The target is a phage tail assembly protein from Cyanobacteriota, possibly a single domain of it.

Target sequence: MDYTEFEFILPKGLVDRSGDIHRQGMMRLATGNDEILVQKDPRVRADPYYRILVNLSQVITHLGTLSSVTPQLLEQLFLIDLVYLQGFLNHINQQNGRLSPQGEF

Starting minibinder sequence: DVSKEEIKEIIRDLEEVLDLFYEANDDEEEIEKAKERLKEVLEIMSEMDFNEPATDAFLLLLDEVSDPDADVEEIIDALKLLILALKREAEQ

Modelled complex:
Amino acid sequence: MDYTEFEFILPKGLVDRSGDIHRQGMMRLATGNDEILVQKDPRVRADPYYRILVNLSQVITHLGTLSSVTPQLLEQLFLIDLVYLQGFLNHINQQNGRLSPQGEF
Amino acid sequence: DVSKEEIKEIIRDLEEVLDLFYEANDDEEEIEKAKERLKEVLEIMSEMDFNEPATDAFLLLLDEVSDPDADVEEIIDALKLLILALKREAEQ
Repeated sequence: MDYTEFEFILPKGLVDRSGDIHRQGMMRLATGNDEILVQKDPRVRADPYYRILVNLSQVITHLGTLSSVTPQLLEQLFLIDLVYLQGFLNHINQQNGRLSPQGEF
Repeated sequence: DVSKEEIKEIIRDLEEVLDLFYEANDDEEEIEKAKERLKEVLEIMSEMDFNEPATDAFLLLLDEVSDPDADVEEIIDALKLLILALKREAEQ
């Protein structure tokens, strides 16, 4: 297990084109390179709301048995699952962003 | 229950807040003004009863704007999700 990955379980689950439901996945912390790639994505420039999908697609490393987690795949999420994922990402960032850069308290 | 007209008014207020964040352009004073306006709208919303996705998005945004560790981008993303959820509810 990568020590920077966090397991989540979607409230409803992503329903793929075959009708299979994918609920369990893994998310890692975002890096500076992820932010650069999000900012360069032409879909984000065309639609600022699409940033949410691109950002999540960069950090979700695993979702059920799906071979690739793309922004287009995440368009298939139930809205409650999308809200859950954004909250999950914000939580793990805040949990790991609470440490001082210098290690002081 | 919340009427469609009440939801639409909240959406207009939240979209105005989103514009304030974009117009702030890293200006710390303007960001704080946007946050204060957002908190006013969220306080109004706290007495309303939304569907489950909108309620979850509301709680997420409330946590973000109240958290000194949350950056502006996290607040903006949560705000966008709330607007989307409210638009979806108003269509039902």

Every structure and outcome here comes from prediction, and no affinity has been measured.

The first mutant carries L81M in the binder's fourth helix, where the leucine rests against I52, L82 and Q86 of the target. Computed binding goes down sharply. Methionine keeps those neighbors and also reaches target V83, so lost contacts do not explain the drop. The site may prefer leucine's particular shape to a longer, more flexible chain.

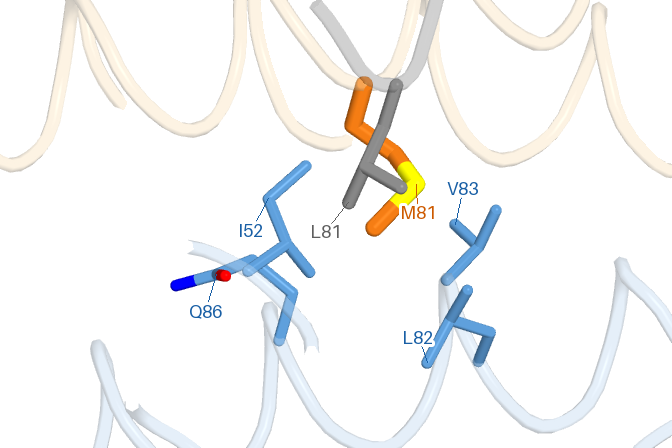
Binder mutation L81M, with the old side chain in gray, the new one in orange and target I52, L82, V83 and Q86 in blue. These views use one predicted model apiece and draw its polar contacts as dashes; the text counts only contacts that most of the models share.

L60D, in the binder's third helix, replaces a leucine lying against target Q86 and G87. The predicted effect is strongly negative, and the mutant cannot be placed reliably on the target. Glycine has no side chain and leaves a shallow surface for leucine to cover. Aspartate covers less and is probably costly to pull out of water.

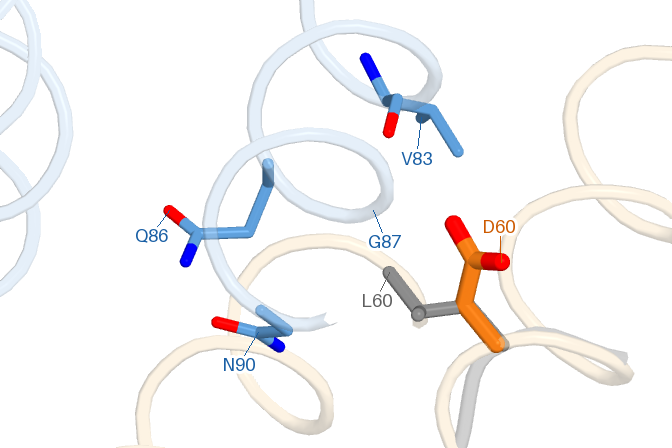
L60D overlaid on the parent's pose, with target V83, Q86, G87 and N90.

The next mutant combines L18K, A57V, E73Q and L81W. In the parent, L18 grazes target Y49, A57 sits on V83, E73 forms a salt bridge with R51, and L81 meets I52, L82 and Q86. The mutant comes out behind in the prediction, and its pose changes. W81 spreads across target Y49, I52, L79, L82, V83, Q86 and F105, with a hydrogen bond to Q86. Meanwhile K18 only brushes target F105, V57 brushes L79 and V83, and Q73 brushes Q102. The bulky indole may force the new pose, but no mutation can be singled out.

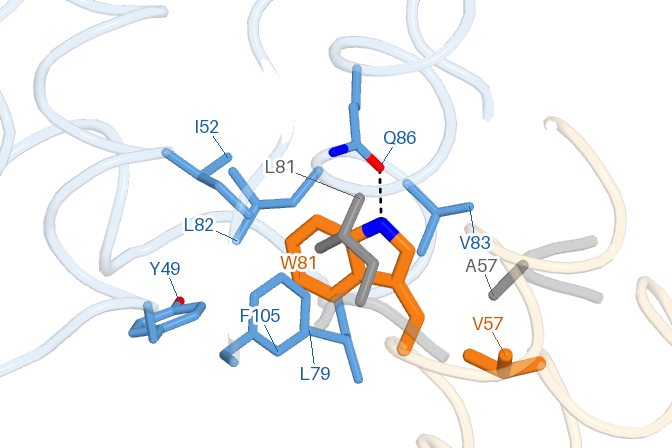
L81W and A57V, with target Y49, I52, L79, L82, V83, Q86 and F105.

E74I changes a glutamate in the binder's fourth helix that leans on target N90 and hydrogen bonds to Q94. Computed binding falls steeply, and no dependable pose emerges. Isoleucine offers no hydrogen-bonding group to these target amides, which likely makes it a poor partner.

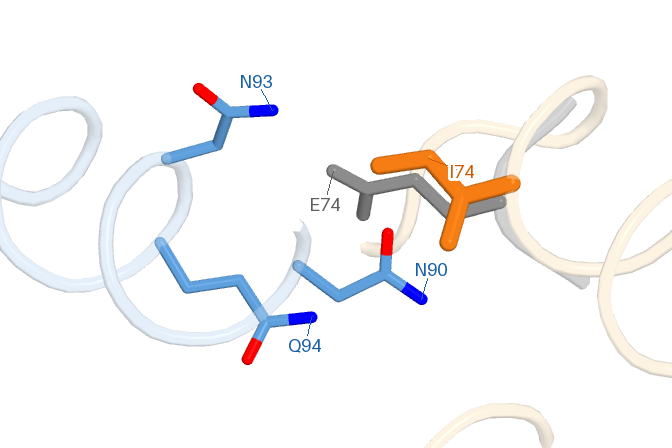
E74I overlaid on the parent's pose, with target N90, N93 and Q94.

E74N puts a small amide in place of the same glutamate, the partner of target N90 and Q94. The predicted effect is negative. Asparagine keeps only a faint contact with N90 and loses the bond to Q94. It does less harm than isoleucine, which suggests that polarity helps but that glutamate's reach or charge matters too.

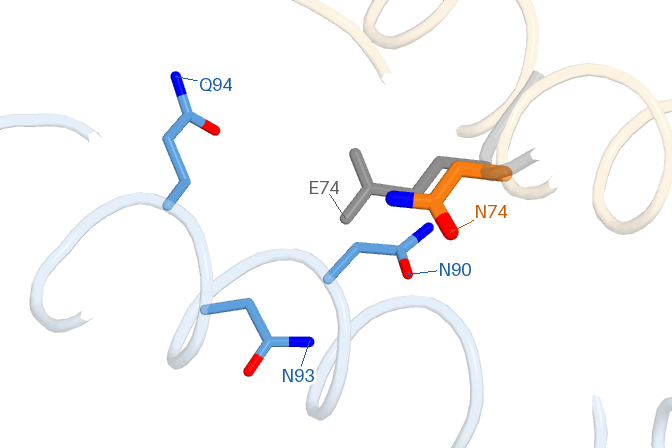
E74N, with target N90, N93 and Q94.

Y22K, L60Y, E73D and E74K are tried together. Binder Y22 skims target P48, L60 covers Q86 and G87, E73 pairs with R51, and E74 engages N90 and Q94. This mutant comes out far behind in the prediction, with no trustworthy placement. It alters both L60 and E74, each already sensitive alone, so either could be responsible, though the individual effects cannot be separated.

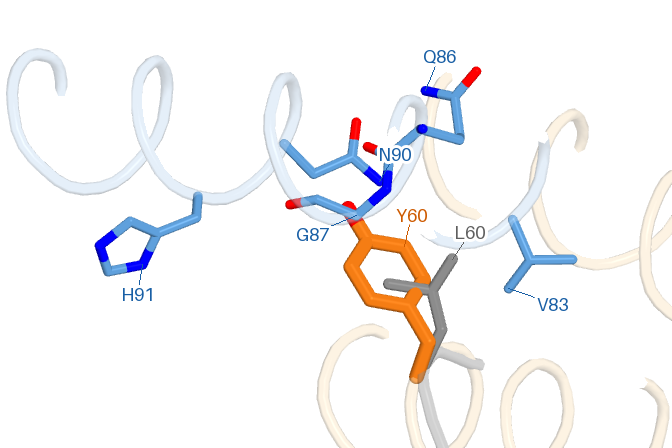
L60Y overlaid on the parent's pose, with target V83, Q86, G87, N90 and H91.

L84H replaces a leucine in the binder's fourth helix that lies against target L79. The predicted effect is large and negative. Histidine still touches L79 and adds target Y49. Elsewhere, binder E74 gains a salt bridge with target R98, while binder K80 loses its hydrogen bond to the backbone of target P48. A flat, polar ring probably suits this hydrophobic patch less well than leucine does.

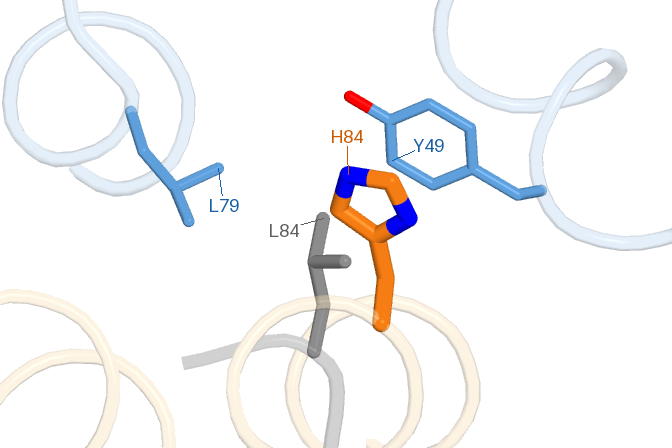
L84H, with target Y49 and L79.

Another mutant joins P53Y, E64T, E73W and I83R. Binder P53 rests on target L79 and I80, E64 hydrogen bonds to N90 and Q94, E73 pairs with R51, and I83 is in marginal contact with Y49. Computed binding goes down a long way, and the prediction settles on no clear complex. Threonine may be too short to keep the bonds of E64, and the large new side chains may crowd the interface, but their shares of the loss are unknown.

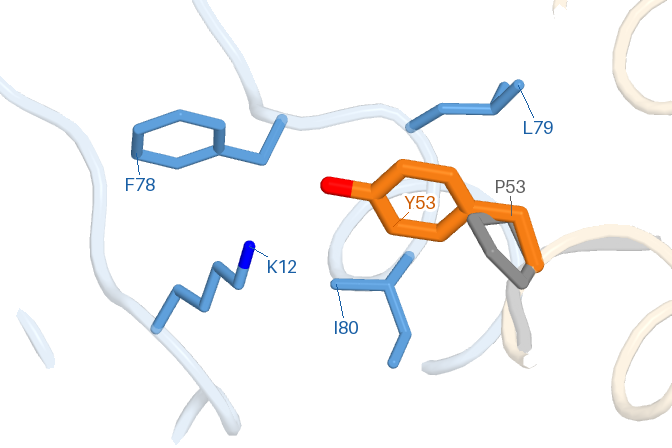
P53Y overlaid on the parent's pose, with target K12, F78, L79 and I80.

L81I swaps the binder leucine that meets target I52, L82 and Q86 for its isomer. The mutant comes out behind in the prediction. Isoleucine keeps I52 and Q86 but trades L82 for V83. Branching next to the backbone may shorten its reach, and it is also less favorable in a helix. Together with the methionine result, this suggests that shape matters here as well as hydrophobicity.

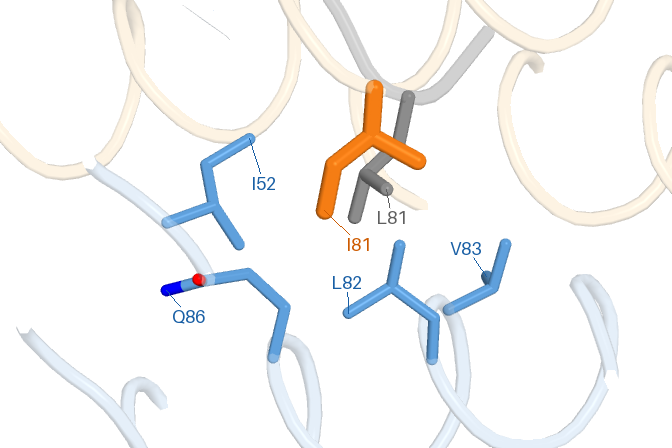
L81I, with target I52, L82, V83 and Q86.

D69K lies in the loop between the binder's third and fourth helices, where the aspartate has no consistent contact with the target. Computed binding goes up, and this mutant becomes the parent. The longer lysine reaches target Q94 and lies against it. That contact may account for the gain, and the charge reversal may also ease repulsion in a very acidic stretch of the binder.

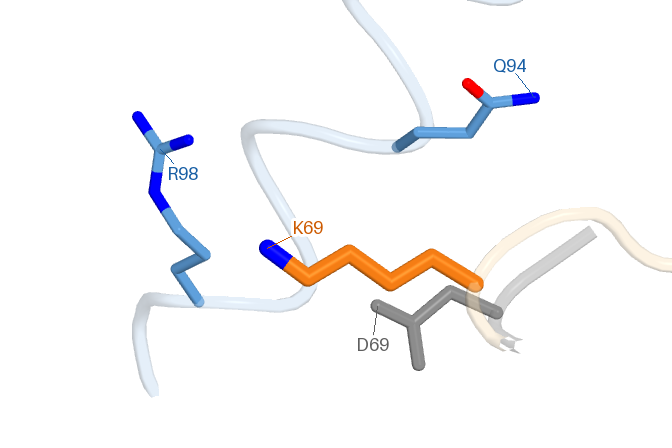
D69K, with target Q94 and R98.

D77E lengthens an acid in the binder's fourth helix that forms a salt bridge with target R51. The predicted effect is strongly negative, leaving the binder without a reliable position. Since the charge is unchanged, geometry is the likely cause: the extra methylene may leave no comfortable way to seat the carboxylate against the arginine.

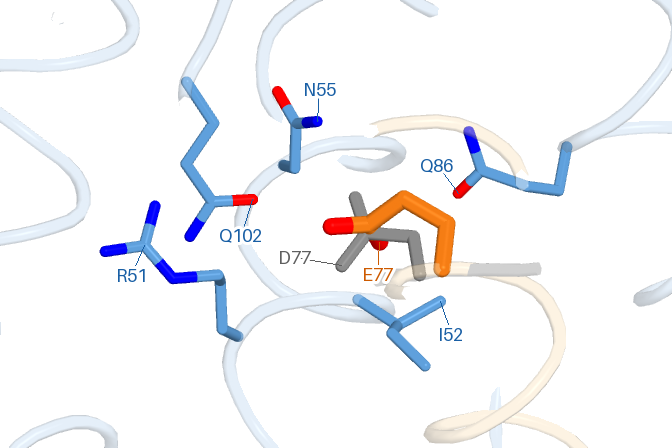
D77E, with target R51, I52, N55, Q86 and Q102.

L42A trims a leucine in the binder's second helix that makes no lasting contact with the target. Computed binding stays about level, and the mutation is not kept. Alanine makes no such contact either, so the position appears to matter little to the interface.

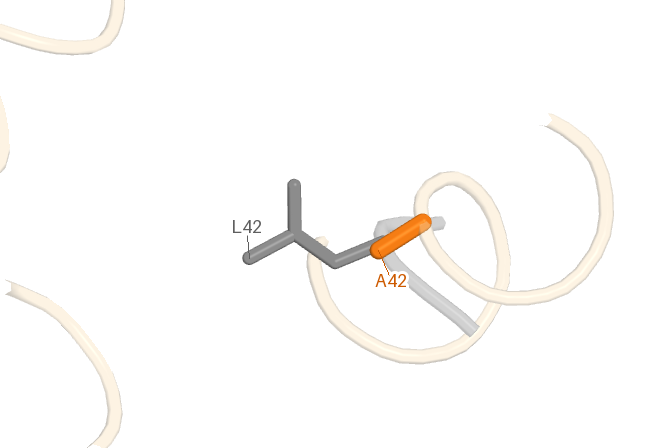
L42A, with no target residue near enough to be drawn.

D67N changes a binder loop aspartate that only just reaches target Q94. The mutant comes out ahead in the prediction and takes over as parent, with K69 retained. Asparagine now hydrogen bonds to Q94. It is about the size of aspartate but can donate a hydrogen bond as well as accept one, which probably makes it a better match for the glutamine amide.

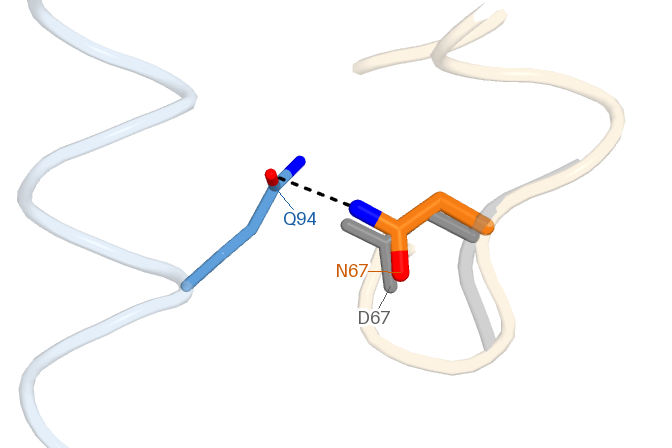
D67N, with target Q94.

E30K, E73Q, K80V and R88E arrive in one mutant. In the parent, E30 of the second helix has no regular target partner, E73 forms a salt bridge with target R51, and R88 rests on target L79. Binder K80 lies along target Y49 and I52 and hydrogen bonds to the backbone of P48. The predicted effect is positive, and all four mutations pass into the new parent.

K30 stays out of contact, Q73 remains against R51 without the salt bridge, and E88 still meets L79. V80 gives up the hydrogen bond and nestles against P48, Y49 and I52. Binder D71 and E74 gain salt bridges with target R98, and binder L84 picks up target Y49. Valine plausibly suits that largely nonpolar patch, and removing a lysine near R51 may help, but no mutant isolates the source of the gain.

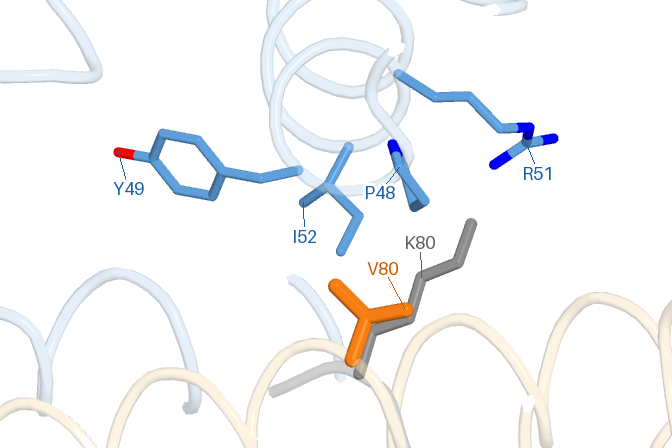
K80V, with target P48, Y49, R51 and I52.

D56A shortens an aspartate in the binder's third helix that touches target I80. The predicted effect is roughly neutral, so the parent keeps D56. Alanine holds the contact with I80, and binder P53 now meets that residue too. The carboxylate seems to contribute little here.

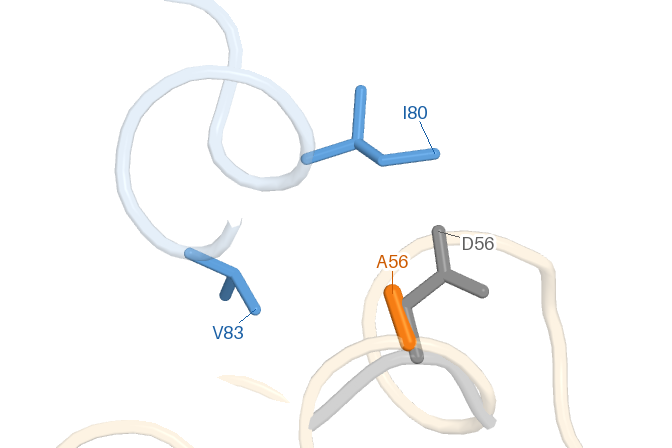
D56A, with target I80 and V83.

L60K, E74D, D77E and L84W are made together. In the parent, L60 covers target G87, and E74 touches N90, hydrogen bonds to Q94 and pairs with R98. Binder D77 pairs with target R51 beside I52 and Q86, while L84 lies against Y49 and L79. The mutant comes out far behind in the prediction, and no credible pose is found. D77E alone caused a large drop in an earlier parent and may be enough here, though the other mutations also fall at sensitive positions.

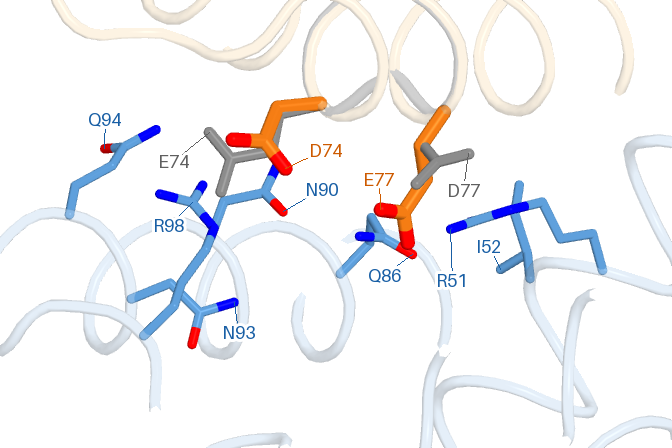
D77E and E74D overlaid on the parent's pose, with target R51, I52, Q86, N90, N93, Q94 and R98.

The best design overall carries E30K, D67N, D69K, E73Q, K80V and R88E. It comes out far ahead of the starting design in the prediction, and its interface is modelled with confidence.

Final sequence: DVSKEEIKEIIRDLEEVLDLFYEANDDEEKIEKAKERLKEVLEIMSEMDFNEPATDAFLLLLDEVSNPKADVQEIIDALVLLILALKEEAEQ

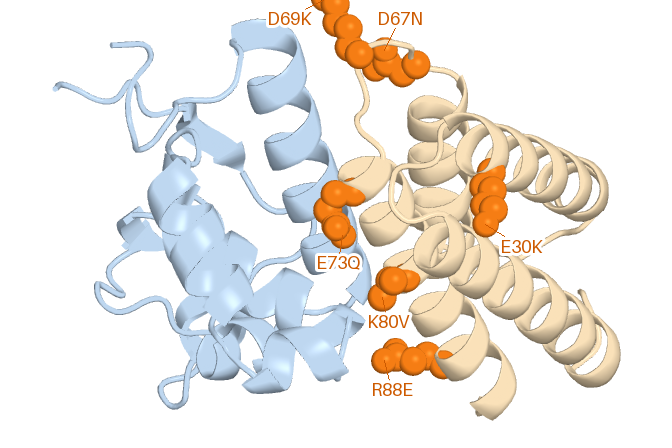
The final complex, with the target in pale blue, the binder in pale orange and the side chains that differ from the start as orange spheres.

Against this target, the predictions favor a closely fitted hydrophobic center supplied by the binder's third and fourth helices. They prefer leucine at binder position 81 against target I52, L82, V83 and Q86, at 60 over G87, and at 84 against Y49 and L79. Binder P53 and A57 add small nonpolar contacts with target L79 and V83, although neither was tested alone. Valine at 80 fits target P48, Y49 and I52, with support only from a combined mutant.

Around that center, the predictions favor polar side chains of the right length: aspartate at 77 for target R51, and glutamate at 74 for N90, Q94 and R98. The clearest predicted gains from single mutations come from the binder's loop, where N67 and K69 join E64 and E74 around target Q94. The salt bridge from binder position 73 appears dispensable, and positions 42 and 56 tolerate alanine. The changes to avoid, as modelled, are an acid at 60, histidine at 84, a shorter or nonpolar residue at 74, and even the conservative-looking L81M, L81I and D77E.